User: The target is peptide deformylase from Candidatus Buchananbacteria: MVTALPLKIHPDPILHQTSRPLTAAEVTSPTIARLILDIEKTMKEHQGIGLAAVQVGQLVRLVLIATKDGSLALLNPAITSYSWKKETGEEGCLSIPNTYAQVKRSVRIKVKALDAKGKPLRFSAEGLFARVIQHEVDHTNGILITDRSKAVTTADQPANGRKR

The starting nanobody, numbered sequentially along its chain, is: QVQLQESGGGLVQAGGSLRLSCAASGSISRIAVMGWYRQAPGKEREFVAGIFSGGFTYYADSVKGRFTISRDNDTVYLQMNSLKPEDTAVYYCAAARRAWALLSNNYDYWGQGTQVTVSS

Predicted complex (target, then binder):
């Protein structure tokens, strides 16, 4: 029924492609409703805090964000405002294992999207929530953290997870 | 810096329950991720449960439905129900400021561990 999907891993060229907007018919379709559930399962199984549909091979503008209230699906997301104040922080990516980058992001953004039921969403995000949304929207434009940062670190073996 | 202090471990019969607590102190306002890991003798440390941004939770398949992670301010809890002998391990609390730390098991801070022993 609900199943985790295979992740697309860099340097798979799909990760650099621009995702297309979902049509109105697709937004309310059982196919997209299933895809949202499958992406959520995939994100949870890989301990992710966000995941874009392209990362599971689907070139549509759909992202999921982990929040305190559960997963938030953003369909056809657009960032309509970026604060001038920015902050650099470490980001990782499920599609680039063991790799982390120092990425500069706006500290506050305004977002327009549709929710999982096709209803309009408009909200402001700040801090970590804003960072994760900017990260996932980048995926819909074929942009990876390695495209945004010169400061890239490759972590050691996963089996050696204790570092401090 | 952040210090983590576990408590609540002990000996319990199979089918029983325990609640682990992990108190974080220090510069905790920027902690994005907290989690529980366990290590049985002769085995590698494994992920048990994690909590992101005070609310979104993650579980290893082996504990899903039996364990519940939660966070109240600077304390994270692991409620462990329906315990099995296979759950016997030292349980470690971990925390990170780096939001993506869950991906690599590469947390910035670790506790000393608390023993959980489940007898049959």
């Amino acid at each position: 029924m609900v199943t985790a999907l295979p992740l697309k891993i860099h340097p798979d060229p799909i990760l650099h492609q621009t995702s297309r907007p979902l049509t109105a018919a697709e937004v309310t379709s059982p196919t997209i409703a299933r895809l949202i559930l499958d992406i959520e399962k995939t994100m949870k199984e890989h301990q992710g805090i966000g995941l874009a549909a392209v990362q599971v091979g689907q070139l549509v503008r759909l992202v999921l964000i982990a929040t305190k209230d559960g997963s938030l699906a953003l369909l056809n997301p657009a960032i309509t405002s970026y604060s001038w104040k920015k902050e650099t922080g470490e980001e990782g990516c499920l599609s680039i294992p063991n790799t982390y980058a120092q990425v500069k992001r706006s500290v506050r953004i305004k977002v327009k999207a549709l929710d999982a039921k096709g209803k309009p969403l408009r909200f402001s995000a700040e801090g970590l929530f804003a960072r994760v949304i900017q990260h996932e929207v980048d995926h819909t434009n074929g942009i990876l953290i390695t495209d945004r940062s010169k400061a890239v670190t490759t972590a050691d073996q996963p089996a050696n997870g204790r570092k401090r | 810096q952040v210090q983590l202090q576990e408590s609540g471990g002990g000996l319990v019969q199979a089918g029983g329950s325990l609640r682990l607590s992990c108190a974080a102190s220090g510069s905790i306002s920027r902690i994005a991720v907290m989690g529980w890991y366990r290590q049985a003798p002769g085995k590698e440390r494994e992920f048990v449960a994690g909590i992101f941004s005070g609310g979104f939770t993650y579980y290893a398949d082996s504990v899903k439905g039996r364990f519940t992670i939660s966070r109240d301010n600077d304390t994270v809890y692991l409620q462990m129900n329906s315990l099995k002998p296979e759950d016997t391990a030292v349980y470690y609390c971990a925390a990170a400021r780096r939001a993506w730390a869950l991906l690599s098991n590469n947390y910035d801070y670790w506790g000393q561990g608390t023993q959980v022993t489940v007898s049959s």

Reply: All structures and binding outcomes here are computational predictions, and none has been measured.

User: What does Y58D/L103F/S104D do to the nanobody?

Reply: It is predicted to destabilize the complex severely, leaving no reliable pose. Originally, Y58 in CDR2 lies against target K44, Q47 and G48, while in CDR3, L103 meets target G92, C93 and L94, and S104 meets target Y100. The mutations' separate effects are unknown.

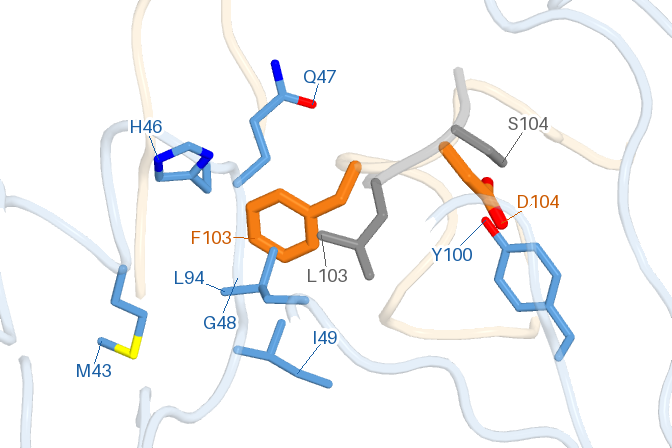
L103F/S104D overlaid on the earlier pose near target Q47, L94 and Y100, with old side chains gray, new ones orange and target residues blue. Throughout, dashed lines are the polar contacts of just the one model drawn; the discussion ignores those that don't recur across predictions.

User: And Y58N alone?

Reply: This too is predicted to destabilize the complex severely, with no dependable pose. The tyrosine supplies packing and a hydrogen bond to the target's G48 backbone. Small, polar asparagine probably cannot cover the same surface.

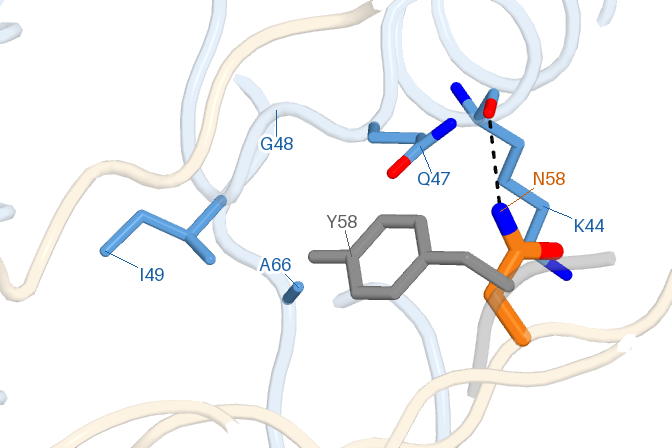
Y58N with target K44, Q47 and G48.

User: What about F56I/R98L/D108N?

Reply: Strong destabilization is predicted, and the pose is again uncertain. The mutant gives up a CDR2 ring nestled among target M43, K44, A66, T67, G70 and S71, plus a CDR3 salt bridge to target E90. Either loss could matter. D108 has no steady contact to lose.

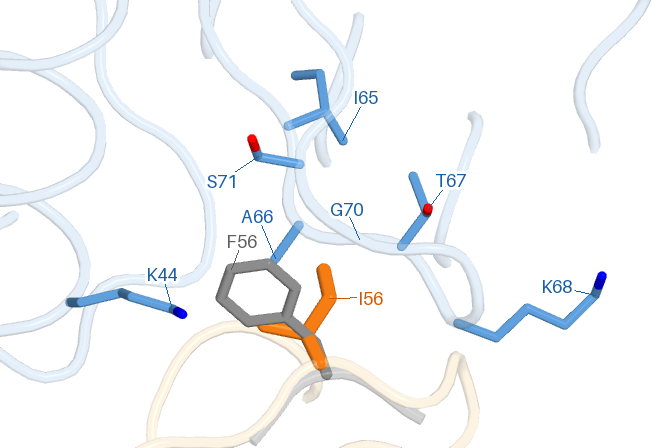
F56I overlaid on the earlier pose near target K44, A66 and S71.

User: How does S104A fare?

Reply: It is predicted to destabilize the complex. Alanine still touches target Y100, and the binder's W100 backbone even gains a hydrogen bond to that tyrosine, so the contacts don't explain the decline.

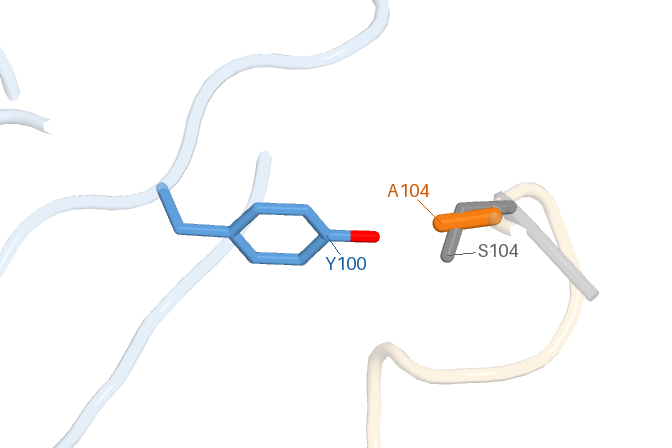
S104A beside target Y100.

User: What happens with N106R in CDR3?

Reply: The prediction is a less stable complex. Unlike asparagine, arginine engages the target, forming a salt bridge with E90 and touching Q157. However, binder W100 trades contact with target H135 for L128, and that disturbance may outweigh the new charge pair.

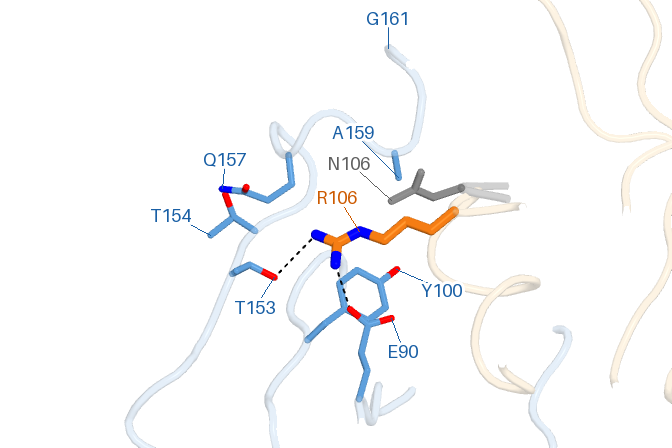
N106R with target E90, Y100 and Q157.

User: And V33L/G54F/L103S?

Reply: This mutant is predicted to stabilize the complex greatly and becomes the running best. In CDR2, F54 rests on target A66, T67 and K68, where glycine made no steady contact. L33 in CDR1 grazes target Q47, while S103 gives up the leucine's contacts. The pose shifts, and framework D61 pairs with target K41, although like charges also approach each other. The added aromatic surface plausibly helps, but no mutation is isolated.

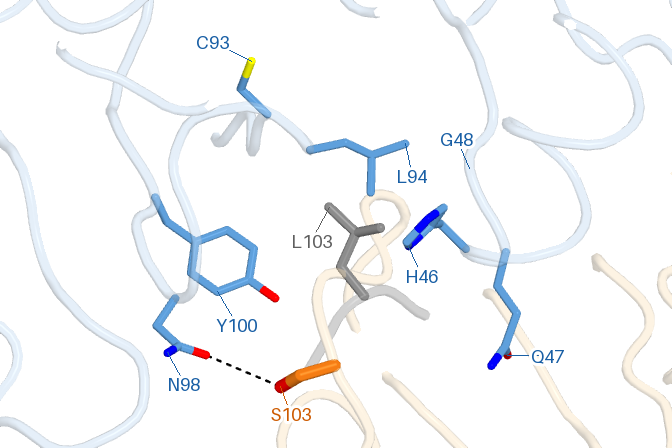
L103S near target C93, L94 and Y100.

User: From there, what does L33F/F54L/L102G do?

Reply: It is predicted to destabilize the complex. F33 sits more firmly on target Q47, but L54 only skims target K68 and L128. In CDR3, G102 loses the leucine's packing against target G92, C93, N98 and Y100. New hydrogen bonds from binder S103 and S104 apparently cannot offset the lost bulk.

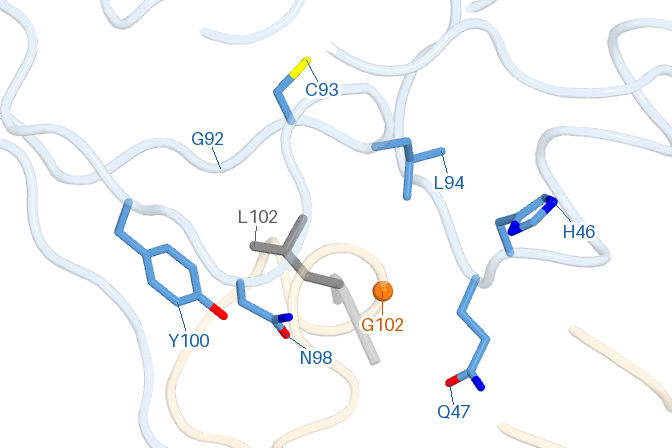
L102G near target G92, C93, N98 and Y100.

User: What about R98L by itself?

Reply: A large loss of stability is predicted. Leucine still touches target E90 but cannot form arginine's salt bridge, and it loses contact with target Y100. The pose moves, and binder W100 loses its backbone hydrogen bond to that tyrosine. The charge pair probably helps position CDR3.

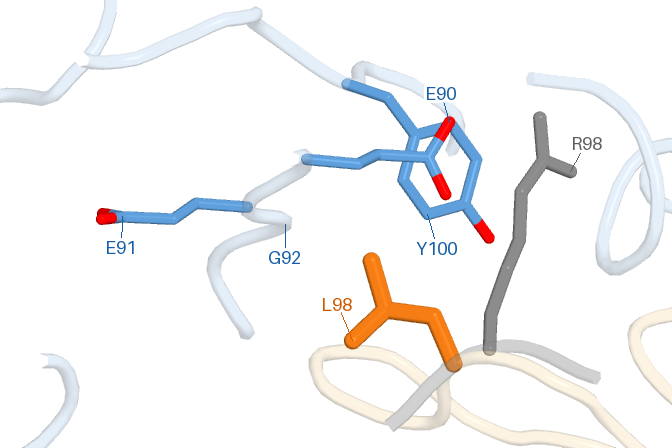
R98L with target E90 and Y100.

User: How does F54W/T57N/Y107S compare?

Reply: It is predicted to destabilize the complex markedly. W54 reaches target I49 and L128 and hydrogen-bonds to the A66 backbone, while position 57 only brushes target K44 either way. S107 in CDR3 loses the tyrosine's packing and hydrogen bond with target Q47. Binder F47 also leaves Q47, and Y58 leaves target G48, suggesting that this whole patch loosens.

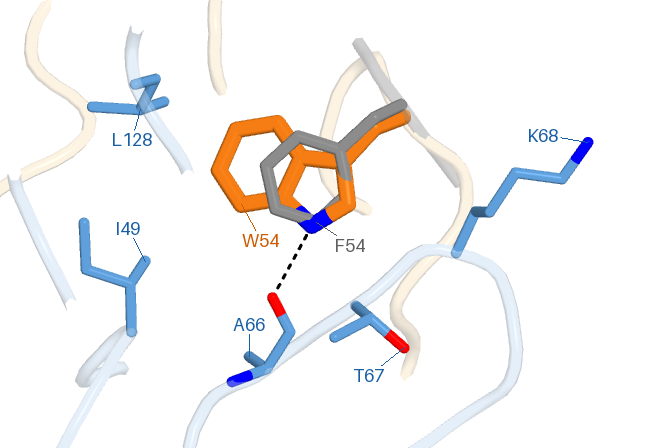
F54W with target I49, A66 and L128.

User: And Y58W?

Reply: The complex is predicted to be much less stable. Tryptophan keeps the hydrogen bond to target G48 and reaches I49, but binder F56 loses target S71 and binder W100 loses target H135. The larger ring may nudge other anchors out of place.

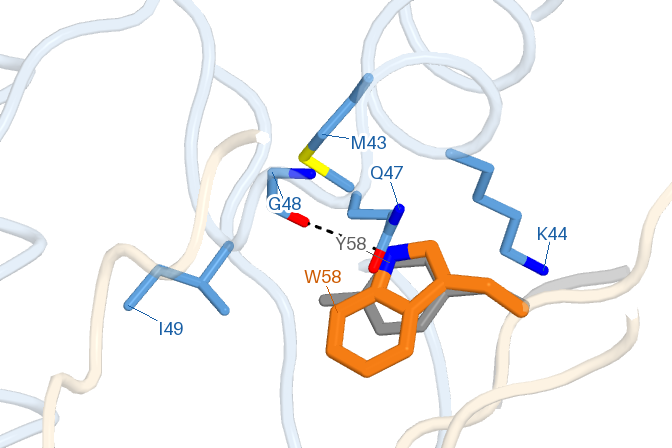
Y58W with target K44, Q47, G48 and I49.

User: What comes of Y58H/L102Y/N106D?

Reply: Destabilization is predicted. H58 keeps the hydrogen bond to target G48 but loses K44. Y102 turns from target N98 and Y100 toward Q47 and L94, while D106 gains a hydrogen bond to target Y100. The lost packing may be responsible, though the effects cannot be separated.

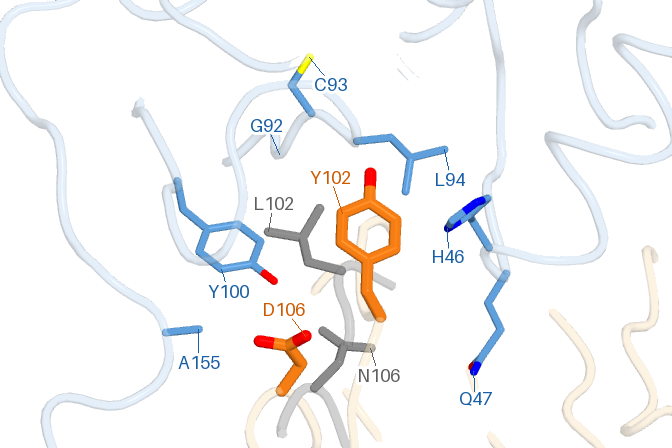
L102Y/N106D near target Q47, L94 and Y100.

User: What does L102H do?

Reply: It is predicted to stabilize the complex and is carried forward in the running best. Histidine gives up target G92 and C93 but stays against N98 and Y100, adding hydrogen bonds to the N98 backbone and to Y100. A compact polar ring seems to suit this site, making bonds that leucine's side chain cannot.

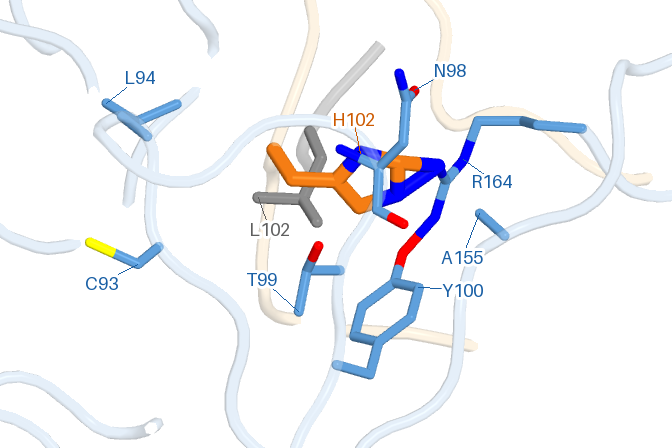
L102H with target N98, T99 and Y100.

User: And F54W on its own?

Reply: It is predicted to destabilize the complex. Phenylalanine now lies on target A66 and T67. Tryptophan keeps T67, reaches I49, K68 and L128, and hydrogen-bonds to the A66 backbone. These richer contacts don't account for the result, though the ring may be too bulky.

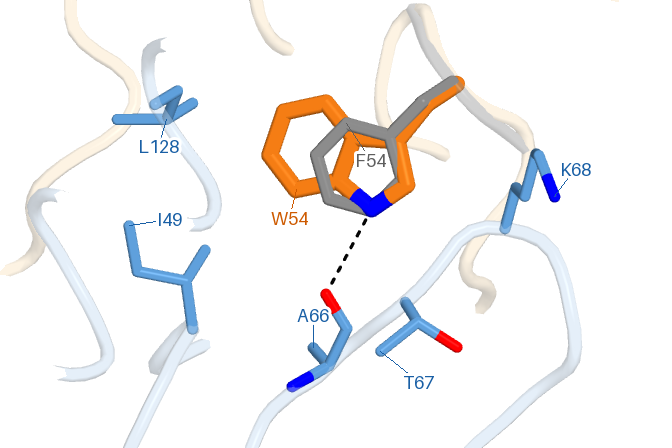
F54W with target I49, A66, T67, K68 and L128.

User: How about F56Y/Y58L/D108P?

Reply: Predicted stability is essentially unchanged, so the running best stays. Y56 adds a hydrogen bond to target S71, while L58 loses the one to target G48 but keeps K44 and Q47. P108 drops a faint contact with target R162. Gains and losses may cancel.

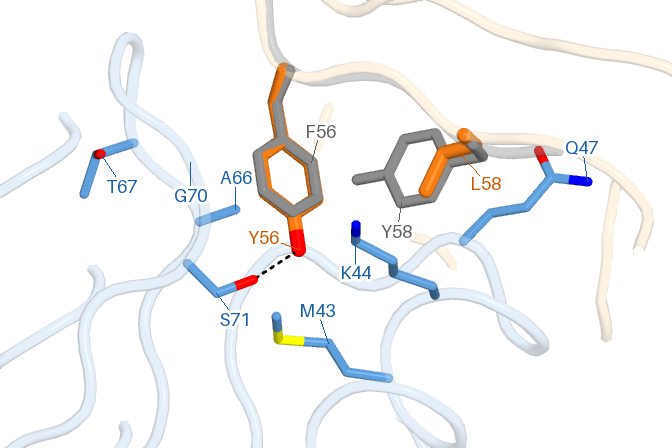
F56Y/Y58L with target K44, Q47 and S71.

User: What does A101L in CDR3 change?

Reply: It is predicted to leave stability about the same and is not kept. Alanine lightly touches several target residues, including H46, Q47 and L94, whereas leucine settles on Q47. The extra bulk seems tolerated without offering an advantage.

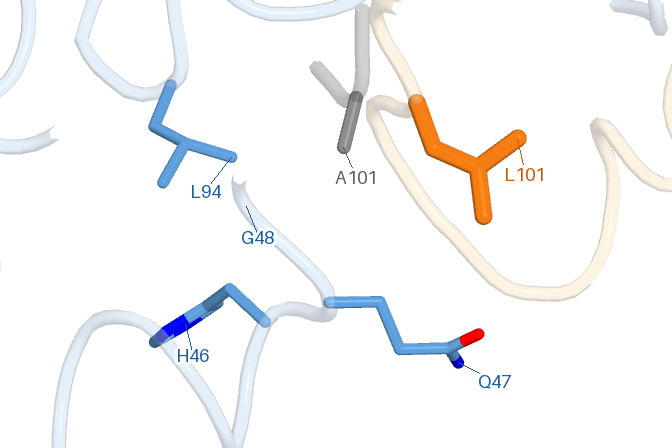
A101L with target H46, Q47 and L94.

User: And S104R?

Reply: No real change in stability is predicted, and the running best stands. In this pose neither serine nor arginine contacts the target steadily, which probably explains why the charge matters little.

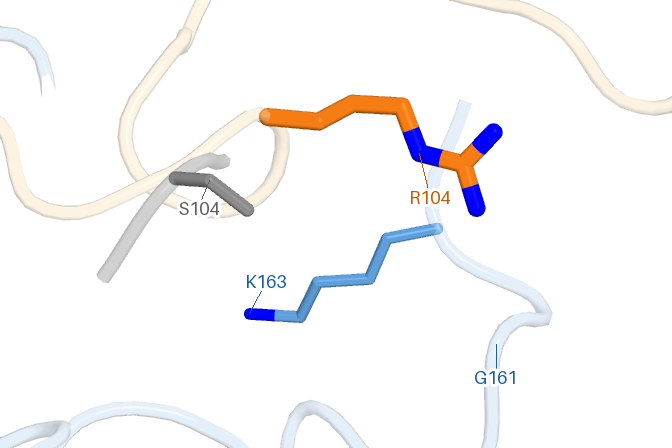
S104R near target G161 and K163, with the earlier binder overlaid on the new pose.

User: What about Y58L alone?

Reply: It is predicted to stabilize the complex and becomes the running best. Leucine keeps the packing on target K44 and Q47 without the hydrogen bond to G48, so that bond appears dispensable. Binder F54 gains target I49 and L128, and F56 trades target S71 for T67. A compact hydrophobic side chain may let CDR2 seat better. This also suggests that F56Y/D108P together masked the benefit earlier.

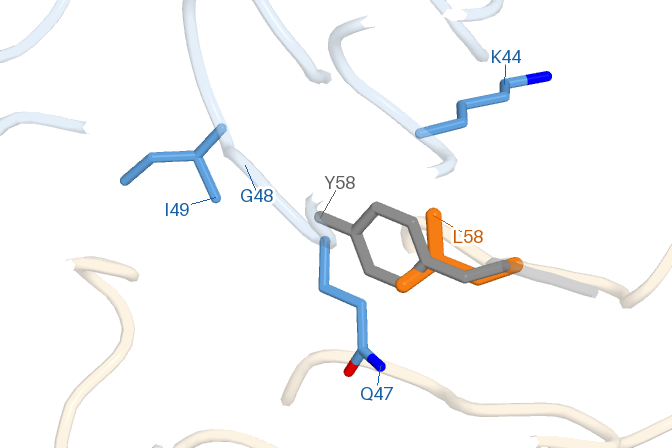
Y58L with target K44, Q47, G48 and I49.

User: Which design is best overall?

Reply: V33L/G54F/Y58L/L102H/L103S has a confidently modelled interface and is predicted to form a far more stable complex than the starting nanobody. Its sequence is: QVQLQESGGGLVQAGGSLRLSCAASGSISRIALMGWYRQAPGKEREFVAGIFSFGFTLYADSVKGRFTISRDNDTVYLQMNSLKPEDTAVYYCAAARRAWAHSSNNYDYWGQGTQVTVSS

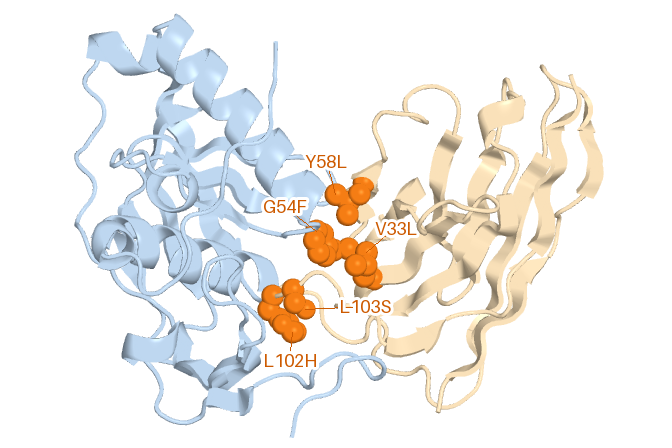
The final complex, with the target pale blue, the binder pale orange and side chains that differ from the start shown as orange spheres.

User: What does this target want from a binder?

Reply: The predictions favor a hydrophobic CDR2 face of well-matched size: F54 against target I49, A66, T67 and L128, F56 against target M43, K44 and A66, and L58 against target K44 and Q47.

In CDR3, they favor a positive R98 paired with target E90, and a polar H102 bonding to target N98 and Y100. Binder W100, never mutated, keeps its large ring among target I49, R131, V132 and H135. Binder Y107 and framework Y37 hydrogen-bond to target Q47, and framework D61 pairs with target K41, though none is varied alone.

The predictions argue against tryptophan at binder position 54 or 58, small polar residues at 58, and removing the charge at 98. Arginine at 106 hurts in the starting design, and extra bulk at 101 or 104 brings no gain. An added hydrogen bond or salt bridge appears worthwhile only when the surrounding packing still fits.